A binder for this site on bacterial tRNA-dihydrouridine synthase faces a mixed chemical problem. The target presents strand backbone that can form hydrogen bonds, nonpolar side chains on strands and helices, and charged groups that are costly to shield from water. Every structure and binding effect described here is computed, and none is measured.

Target sequence: MELHAAHGFLLHQFLSPLSNTRTDDYGGTSENRARFLKDVLMAIRAEVGRDYPVIIRVSATDFVQGGLIPEDWAQMLKPLESELDAIDVSTGGLLPLQPSDVYTAYQLPHAAAIKQHVSIPVIAVGKIYSRSLANRILEDHLVDSVAIGRPLLEDPDYAERLLFA

The starting design, a 79-residue minibinder: MEKLYFFKDGKLVEVPNPKVKDKNVKVILALIIKDKDPNSPAFKLLMRLAKQYAKEGYDVYIYRNPDDNLILLVSRKEV

The two are predicted to dock like this:
Amino acid sequence: MELHAAHGFLLHQFLSPLSNTRTDDYGGTSENRARFLKDVLMAIRAEVGRDYPVIIRVSATDFVQGGLIPEDWAQMLKPLESELDAIDVSTGGLLPLQPSDVYTAYQLPHAAAIKQHVSIPVIAVGKIYSRSLANRILEDHLVDSVAIGRPLLEDPDYAERLLFA
Amino acid sequence: MEKLYFFKDGKLVEVPNPKVKDKNVKVILALIIKDKDPNSPAFKLLMRLAKQYAKEGYDVYIYRNPDDNLILLVSRKEV
């Protein structure tokens, strides 16, 4: 199961101070902004139990000053690590902004930054096109795992090259 | 190529290659890890995902690639 806290989805909207302007217990401080995520995660664990894998997908940066950065995610997720199996790291999508350059492994620096502050596995994704690049990322201990994005998996020639060549 | 294992009915079965080129087979997850220590967080994640996807009826492969990394490959047959 993947919990979607990225790309401007409802959980992301509660977490980012750019979109969460609430004045109740669900807004203001980072603890308050993370309260909705905590409530949702606890409800999921009550439903599925301890053995069901739960991965959270995050947008590690909002790309603007005052938005979320990797260190904010690490701080907000640290109390919840016992309930999560991994962090799947993406970027952006809260605002209609995109990086000027969406190239090979462009989300990796943000994933590596999160990994420095958490004890659960961190998954890097985003335009990791070659087996040798994926191996170098893992050999350098930047993240715990590399995942192949769905658009790339739909090309069987690419998937075969990554896995076997 | 290293040996490929198919995880079915709680057992590992050696197989030649995943059928990633079959147009009726859709790969839904490919996850690559380096740390093969069974107690490592990465290996535990890989195995927990493998077990759960197999329980849900997906075709699950665990494969060691030429770089000695482990790959979890999850697929299903399109109808």
């Amino acid at each position: 199961m993947e919990l979607h806290a990225a790309h401007g989805f409802l959980l992301h909207q509660f977490l980012s101070p750019l979109s969460n302007t609430r004045t109740d217990d669900y807004g203001g401080t980072s603890e308050n902004r993370a309260r909705f995520l905590k409530d949702v995660l606890m409800a999921i664990r009550a439903e599925v139990g301890r053995d069901y894998p739960v991965i959270i997908r995050v947008s590690a940066t909002d790309f603007v000053q005052g938005g979320l950065i990797p260190e904010d995610w690490a701080q907000m997720l640290k109390p919840l690590e016992s309930e999560l199996d991994a962090i799947d790291v993406s970027t952006g999508g809260l605002l209609p902004l995109q990086p000027s350059d969406v190239y090979t492994a462009y989300q990796l620096p943000h994933a590596a930054a999160i990994k420095q502050h958490v004890s659960i596995p961190v998954i890097a994704v985003g335009k990791i096109y070659s087996r040798s690049l994926a191996n170098r990322i893992l050999e350098d201990h930047l993240v715990d795992s590399v995942a192949i994005g769905r658009p790339l998996l739909e090309d069987p020639d690419y998937a075969e090259r990554l896995l076997f060549a | 190529m290293e040996k490929l294992y198919f995880f079915k009915d709680g057992k590992l079965v050696e197989v030649p290659n995943p059928k990633v080129k079959d147009k009726n087979v859709k790969v839904i997850l490919a996850l690559i890890i380096k740390d093969k220590d069974p107690n490592s967080p990465a290996f535990k994640l890989l195995m927990r995902l493998a077990k759960q996807y197999a329980k849900e009826g997906y075709d699950v492969y665990i494969y060691r690639n030429p770089d000695d990394n482990l790959i979890l490959l999850v697929s299903r047959k399109e109808v």

Each mutant is made from the running best, initially the starting design. The first changes Y to W at position 63, where the binder's strand tyrosine lies against target L163 and F164 and hydrogen-bonds to the L163 backbone. Predicted binding is about the same. Tryptophan makes the same contacts, which suggests that either aromatic hydrogen-bond donor serves here.

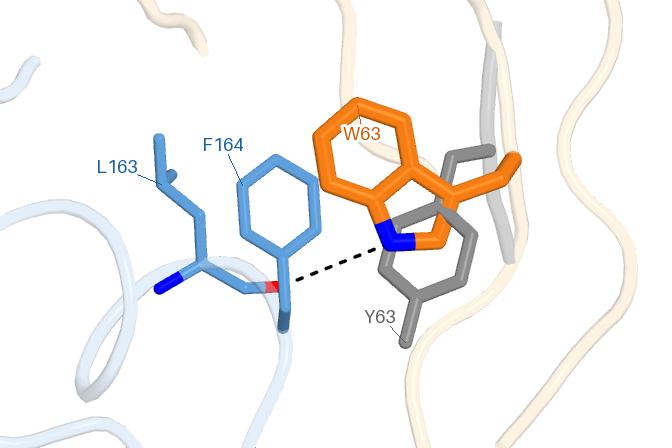
Y to W at position 63, with the old side chain in gray, the new one in orange, and target L163 and F164 in blue. In every panel, a dashed line is a polar contact in that particular model; the text counts only contacts that most of the models share.

The next mutant combines N to Y at position 17, I to N at position 32 and N to Y at position 69. Binder N17, in a loop, has no steady partner, while N69 hydrogen-bonds to target N135. The binder's strand residue I32 rests on target L138, and its backbone bonds to target S145 and V146. Predicted binding is far weaker. The mutant cannot be placed with confidence, so its contacts are unknown. A polar amide on a nonpolar patch at position 32 is a plausible cause, though not an isolated one.

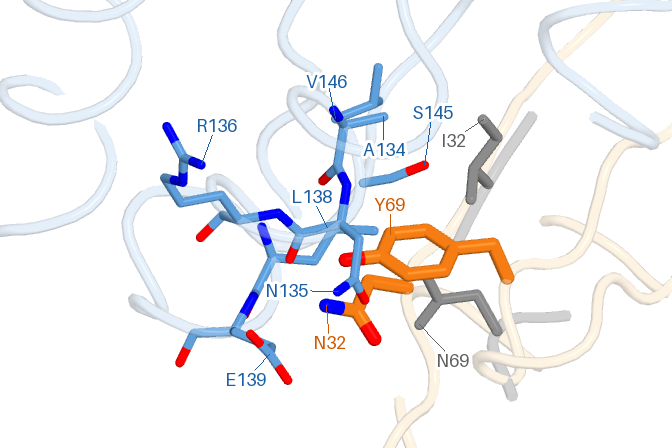
I to N at position 32 and N to Y at position 69, laid onto the earlier pose near target N135, L138, S145 and V146.

Another mutant carries L to I at position 29, R to E at position 48 and E to N at position 56. Binder L29 grazes target L153. On the binder's helix, R48 forms a salt bridge with target D85 and bonds to the backbone of target R50, D51 and Y52, while E56 hydrogen-bonds to that same Y52. Predicted binding holds level. Binder I29 brushes target I148 and L152, E48 leans on target P53, and N56 has no steady partner. The lost polar bonds may be worth little because water competes for them.

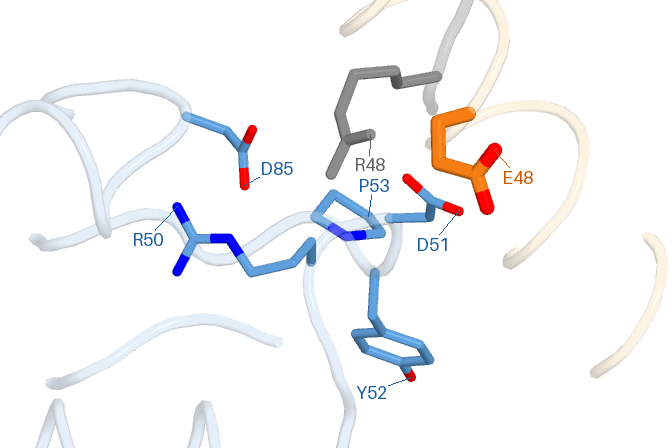
R to E at position 48, beside target R50, D51, Y52, P53 and D85.

A to L at position 30, Y to D at position 63 and I to R at position 71 all fall in binder strands. A30 pairs its backbone with target I148, Y63 covers target L163 and F164, and I71 also meets target L163. The result is far weaker predicted binding. Binder L30 keeps the pairing and reaches target L162, but D63 hardly meets target L163. R71 bonds to the backbone of target L162 and L163 while sitting near the positive target R131. Lost aromatic packing, charge repulsion and crowding could each contribute.

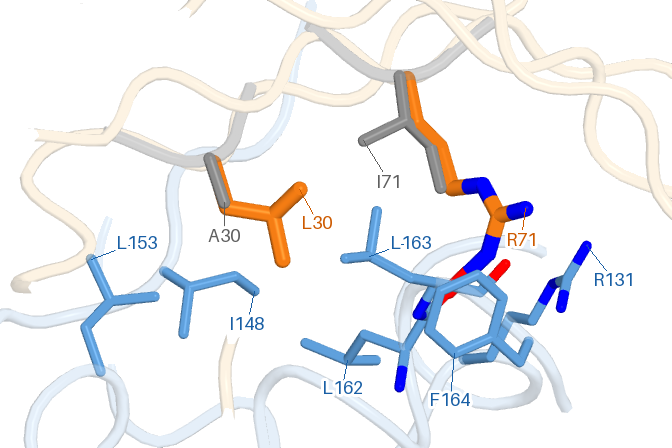
A to L at position 30 and I to R at position 71, with target R131, I148, L162 and L163.

P to S at position 41 alters a binder helix residue that sits against target P121. There is no appreciable change in predicted binding. Serine keeps the contact, so the proline ring seems dispensable.

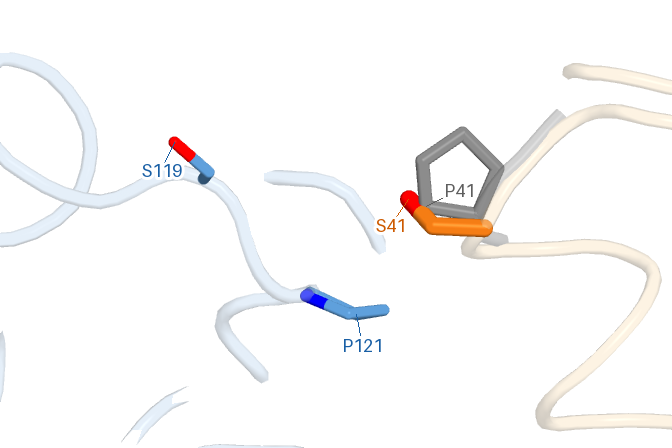
P to S at position 41, near target S119 and P121.

K to G at position 21, L to K at position 45 and P to M at position 66 come together. In the binder's loops, K21 forms a salt bridge with target E160 and P66 touches target R131. Its helix residue L45 nestles among target D85, A86, P121 and I123. Predicted binding is weaker. K45 forms a salt bridge with target D85 but gives up the nonpolar contacts, and binder G21 and M66 only skim the target. The new ion pair probably fails to repay the lost packing and the lost bridge to target E160.

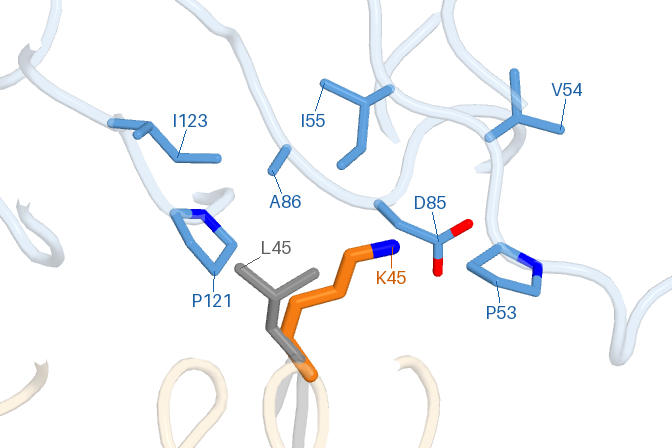
L to K at position 45, among target D85, A86, P121 and I123.

E to D at position 56 shortens the binder helix side chain that hydrogen-bonds to target Y52. Predicted binding stays much as it was. Aspartate scarcely reaches the tyrosine, again suggesting that this bond adds little.

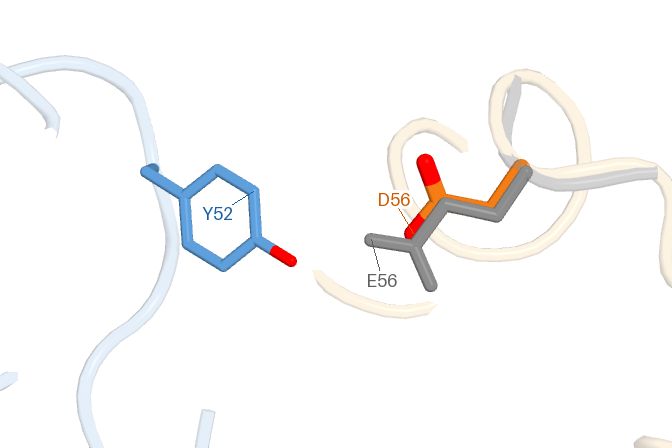
E to D at position 56, next to target Y52.

The following mutant has V to L at position 20, R to D at position 48 and N to Y at position 69. Binder V20, in a loop, touches target E160, R48 pairs with target D85, and N69 bonds to target N135. Predicted binding is essentially unchanged. L20 now meets target A159, Y69 lies on target N135, and D48 sits near the like charge of target D85. Position 48 appears tolerant of acids. Since Y69 is also tolerated here, it is a less likely cause of the earlier large drop.

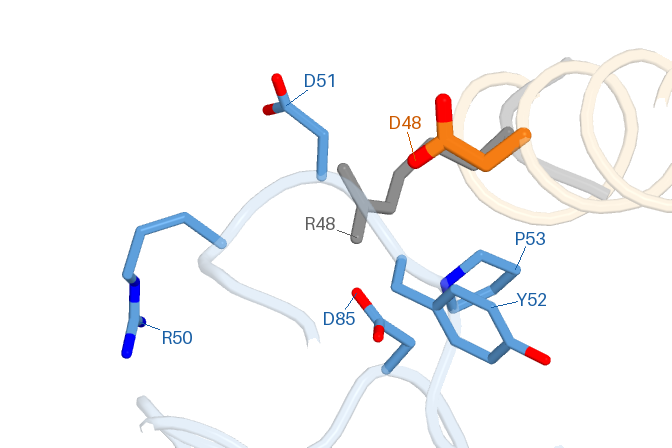
R to D at position 48, with target R50, D51, Y52, P53 and D85.

I to E at position 28, L to W at position 29 and A to W at position 42 replace residues with only glancing contacts. The first two lie in a binder loop near target L153, and the third on the helix near target P121 and D144. Little changes in predicted binding. Binder E28 rests on target L153, W29 remains marginal, and W42 spreads over target P121, I123, D144 and S145. The contacts do not explain why the added packing brings no gain.

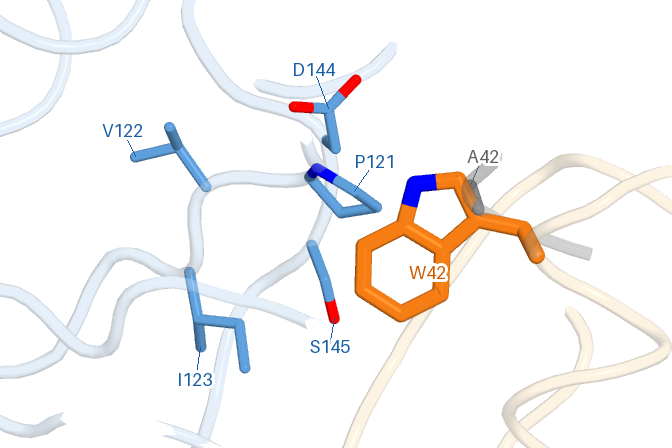
A to W at position 42, by target P121, I123, D144 and S145.

D to T at position 67 removes a binder loop charge that forms a salt bridge with target R131 and touches target N135. Predicted binding is comparable. Threonine makes no lasting contact, but binder K34 gains a salt bridge with target E139, which may compensate. The starting design is still the running best.

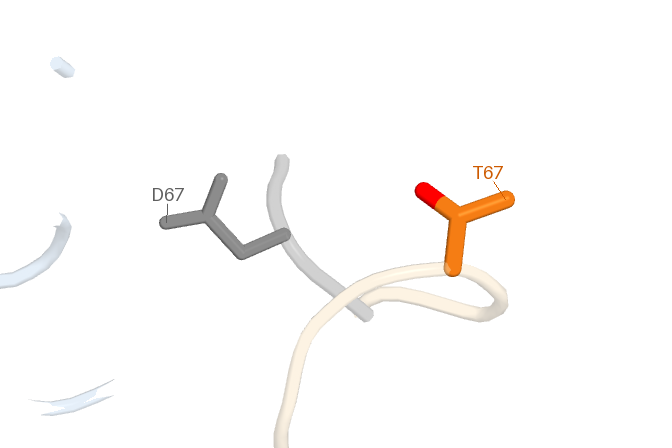
D to T at position 67, with the old binder laid onto the new pose and no target residue close enough to draw.

I to R at position 28 changes a binder loop residue that brushes target R150 and L153. Predicted binding is stronger, and this mutant becomes the running best. The arginine only skims target I148, G149, L152 and L153, while binder K23 gains a salt bridge with target D157. The loop may settle differently, but the contacts offer no clear explanation.

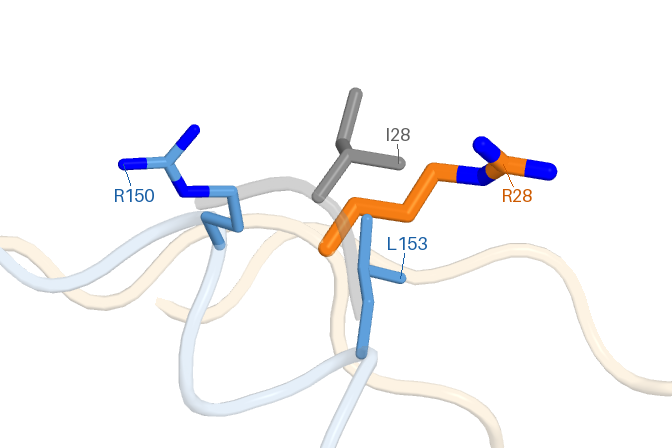
I to R at position 28, near target R150 and L153.

R to S at position 28 then replaces that lightly engaged arginine. Predicted binding is about equal, and the running best keeps R28. Serine grazes target G149 and L153, and the bridge from binder K23 to target D157 disappears. Neither that bridge nor a positive charge at position 28 seems necessary for the gain.

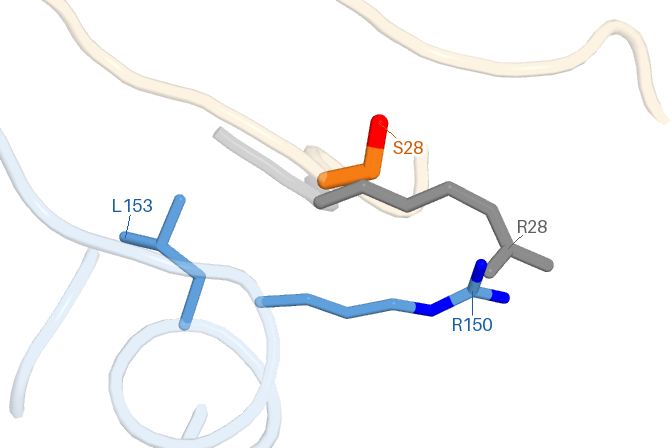
R to S at position 28, near target R150 and L153.

F to M at position 7 affects a residue in the binder's first strand with no steady target contact. No real difference appears in predicted binding. Methionine also lacks a partner, as expected for a position outside the interface.

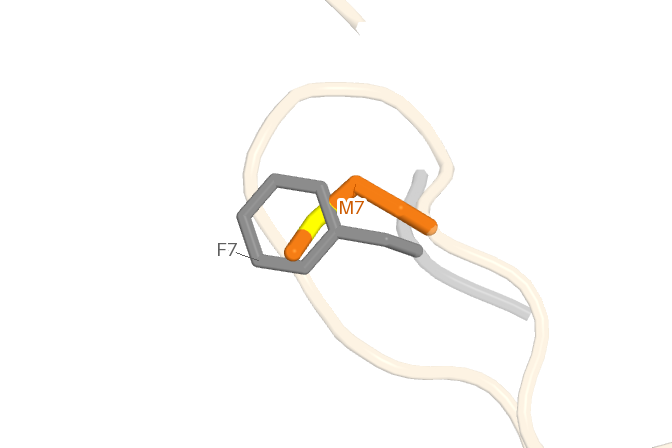
F to M at position 7, with no target residue close enough to draw.

N to E at position 17, I to M at position 32 and R to Y at position 64 make up the next mutant. Binder N17 and R64 have no steady partners, while I32 rests on target L138 and bonds through its backbone to target S145 and V146. Stronger predicted binding results, and all three mutations enter the running best. M32 keeps those contacts and adds target A134 and L162. Binder E17 stays free, and Y64 brushes target F164. The pose shifts, bringing binder E2 and L4 onto target F164. Flexible, nonpolar methionine plausibly fills the patch more fully, although its share of the gain is not isolated.

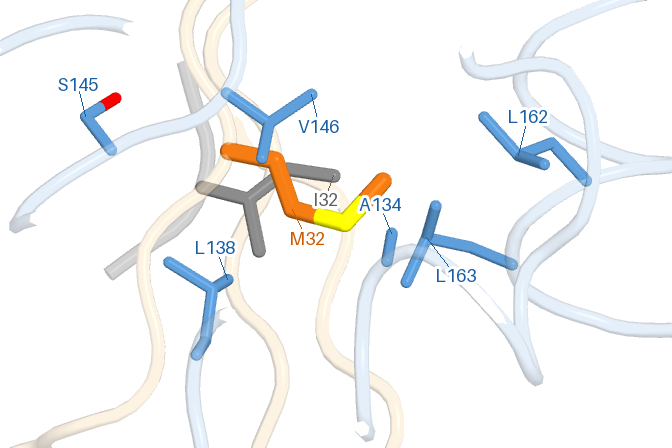
I to M at position 32, among target A134, L138, S145, V146 and L162.

A further mutant joins D to G at position 22, A to M at position 30 and D to E at position 68. In the binder's loops, D22 has no steady partner and D68 forms a salt bridge with target R131, while its strand residue A30 pairs with target I148. Predicted binding comes out weaker. G22 gains a backbone bond to target D157, M30 keeps the pairing and reaches target Y158, and E68 keeps the bridge. These contacts do not explain the loss, though crowding at position 30 or a floppier glycine loop might.

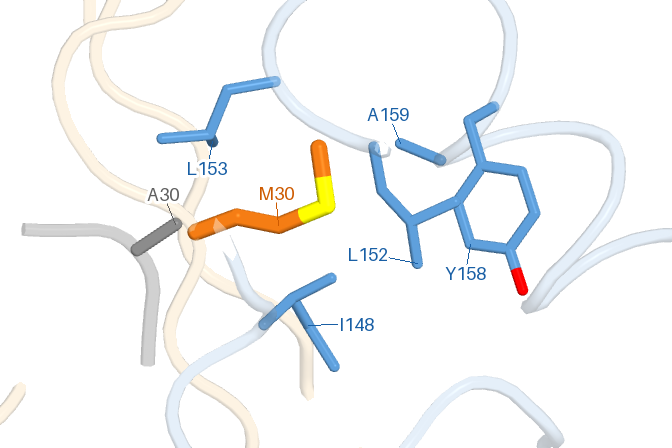
A to M at position 30, with target I148, L152, L153, Y158 and A159.

The overall best design carries N to E at position 17, I to R at position 28, I to M at position 32 and R to Y at position 64. Its predicted binding is far stronger than that of the starting design, and its interface is modelled with confidence.

Its sequence: MEKLYFFKDGKLVEVPEPKVKDKNVKVRLALMIKDKDPNSPAFKLLMRLAKQYAKEGYDVYIYYNPDDNLILLVSRKEV

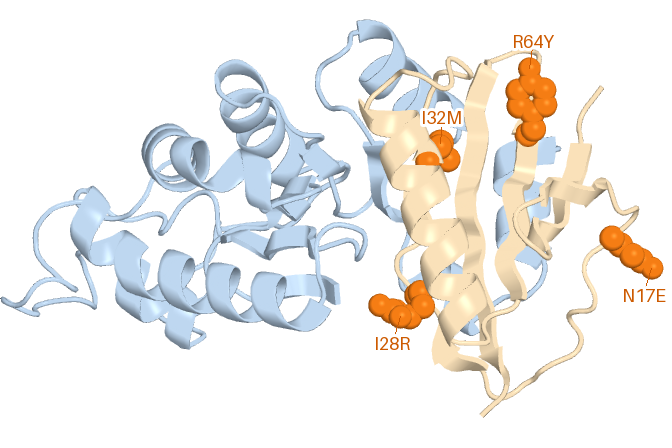
The final complex, with the target in pale blue, the binder in pale orange and the side chains that differ from the start as orange spheres.

The predictions favor a binder strand whose backbone, at positions 30 and 32, pairs with target I148 and V146, surrounded by nonpolar packing. Position 32 suits a hydrophobic side chain, with methionine reaching target A134, L138 and L162. Leucine at position 45 covers target A86 and P121, and an aromatic at position 63 covers target L163 and F164. At position 28, arginine or serine is favored over isoleucine, for unclear reasons. The polar contacts of binder positions 48, 56 and 67 appear dispensable, and extra contact alone does not ensure stronger predicted binding.

What to avoid is less certain, because it rests on mutants with several mutations at once. The predictions lean against a polar side chain at binder position 32, charges at positions 45, 63 and 71, and bulky replacements for the alanine at position 30.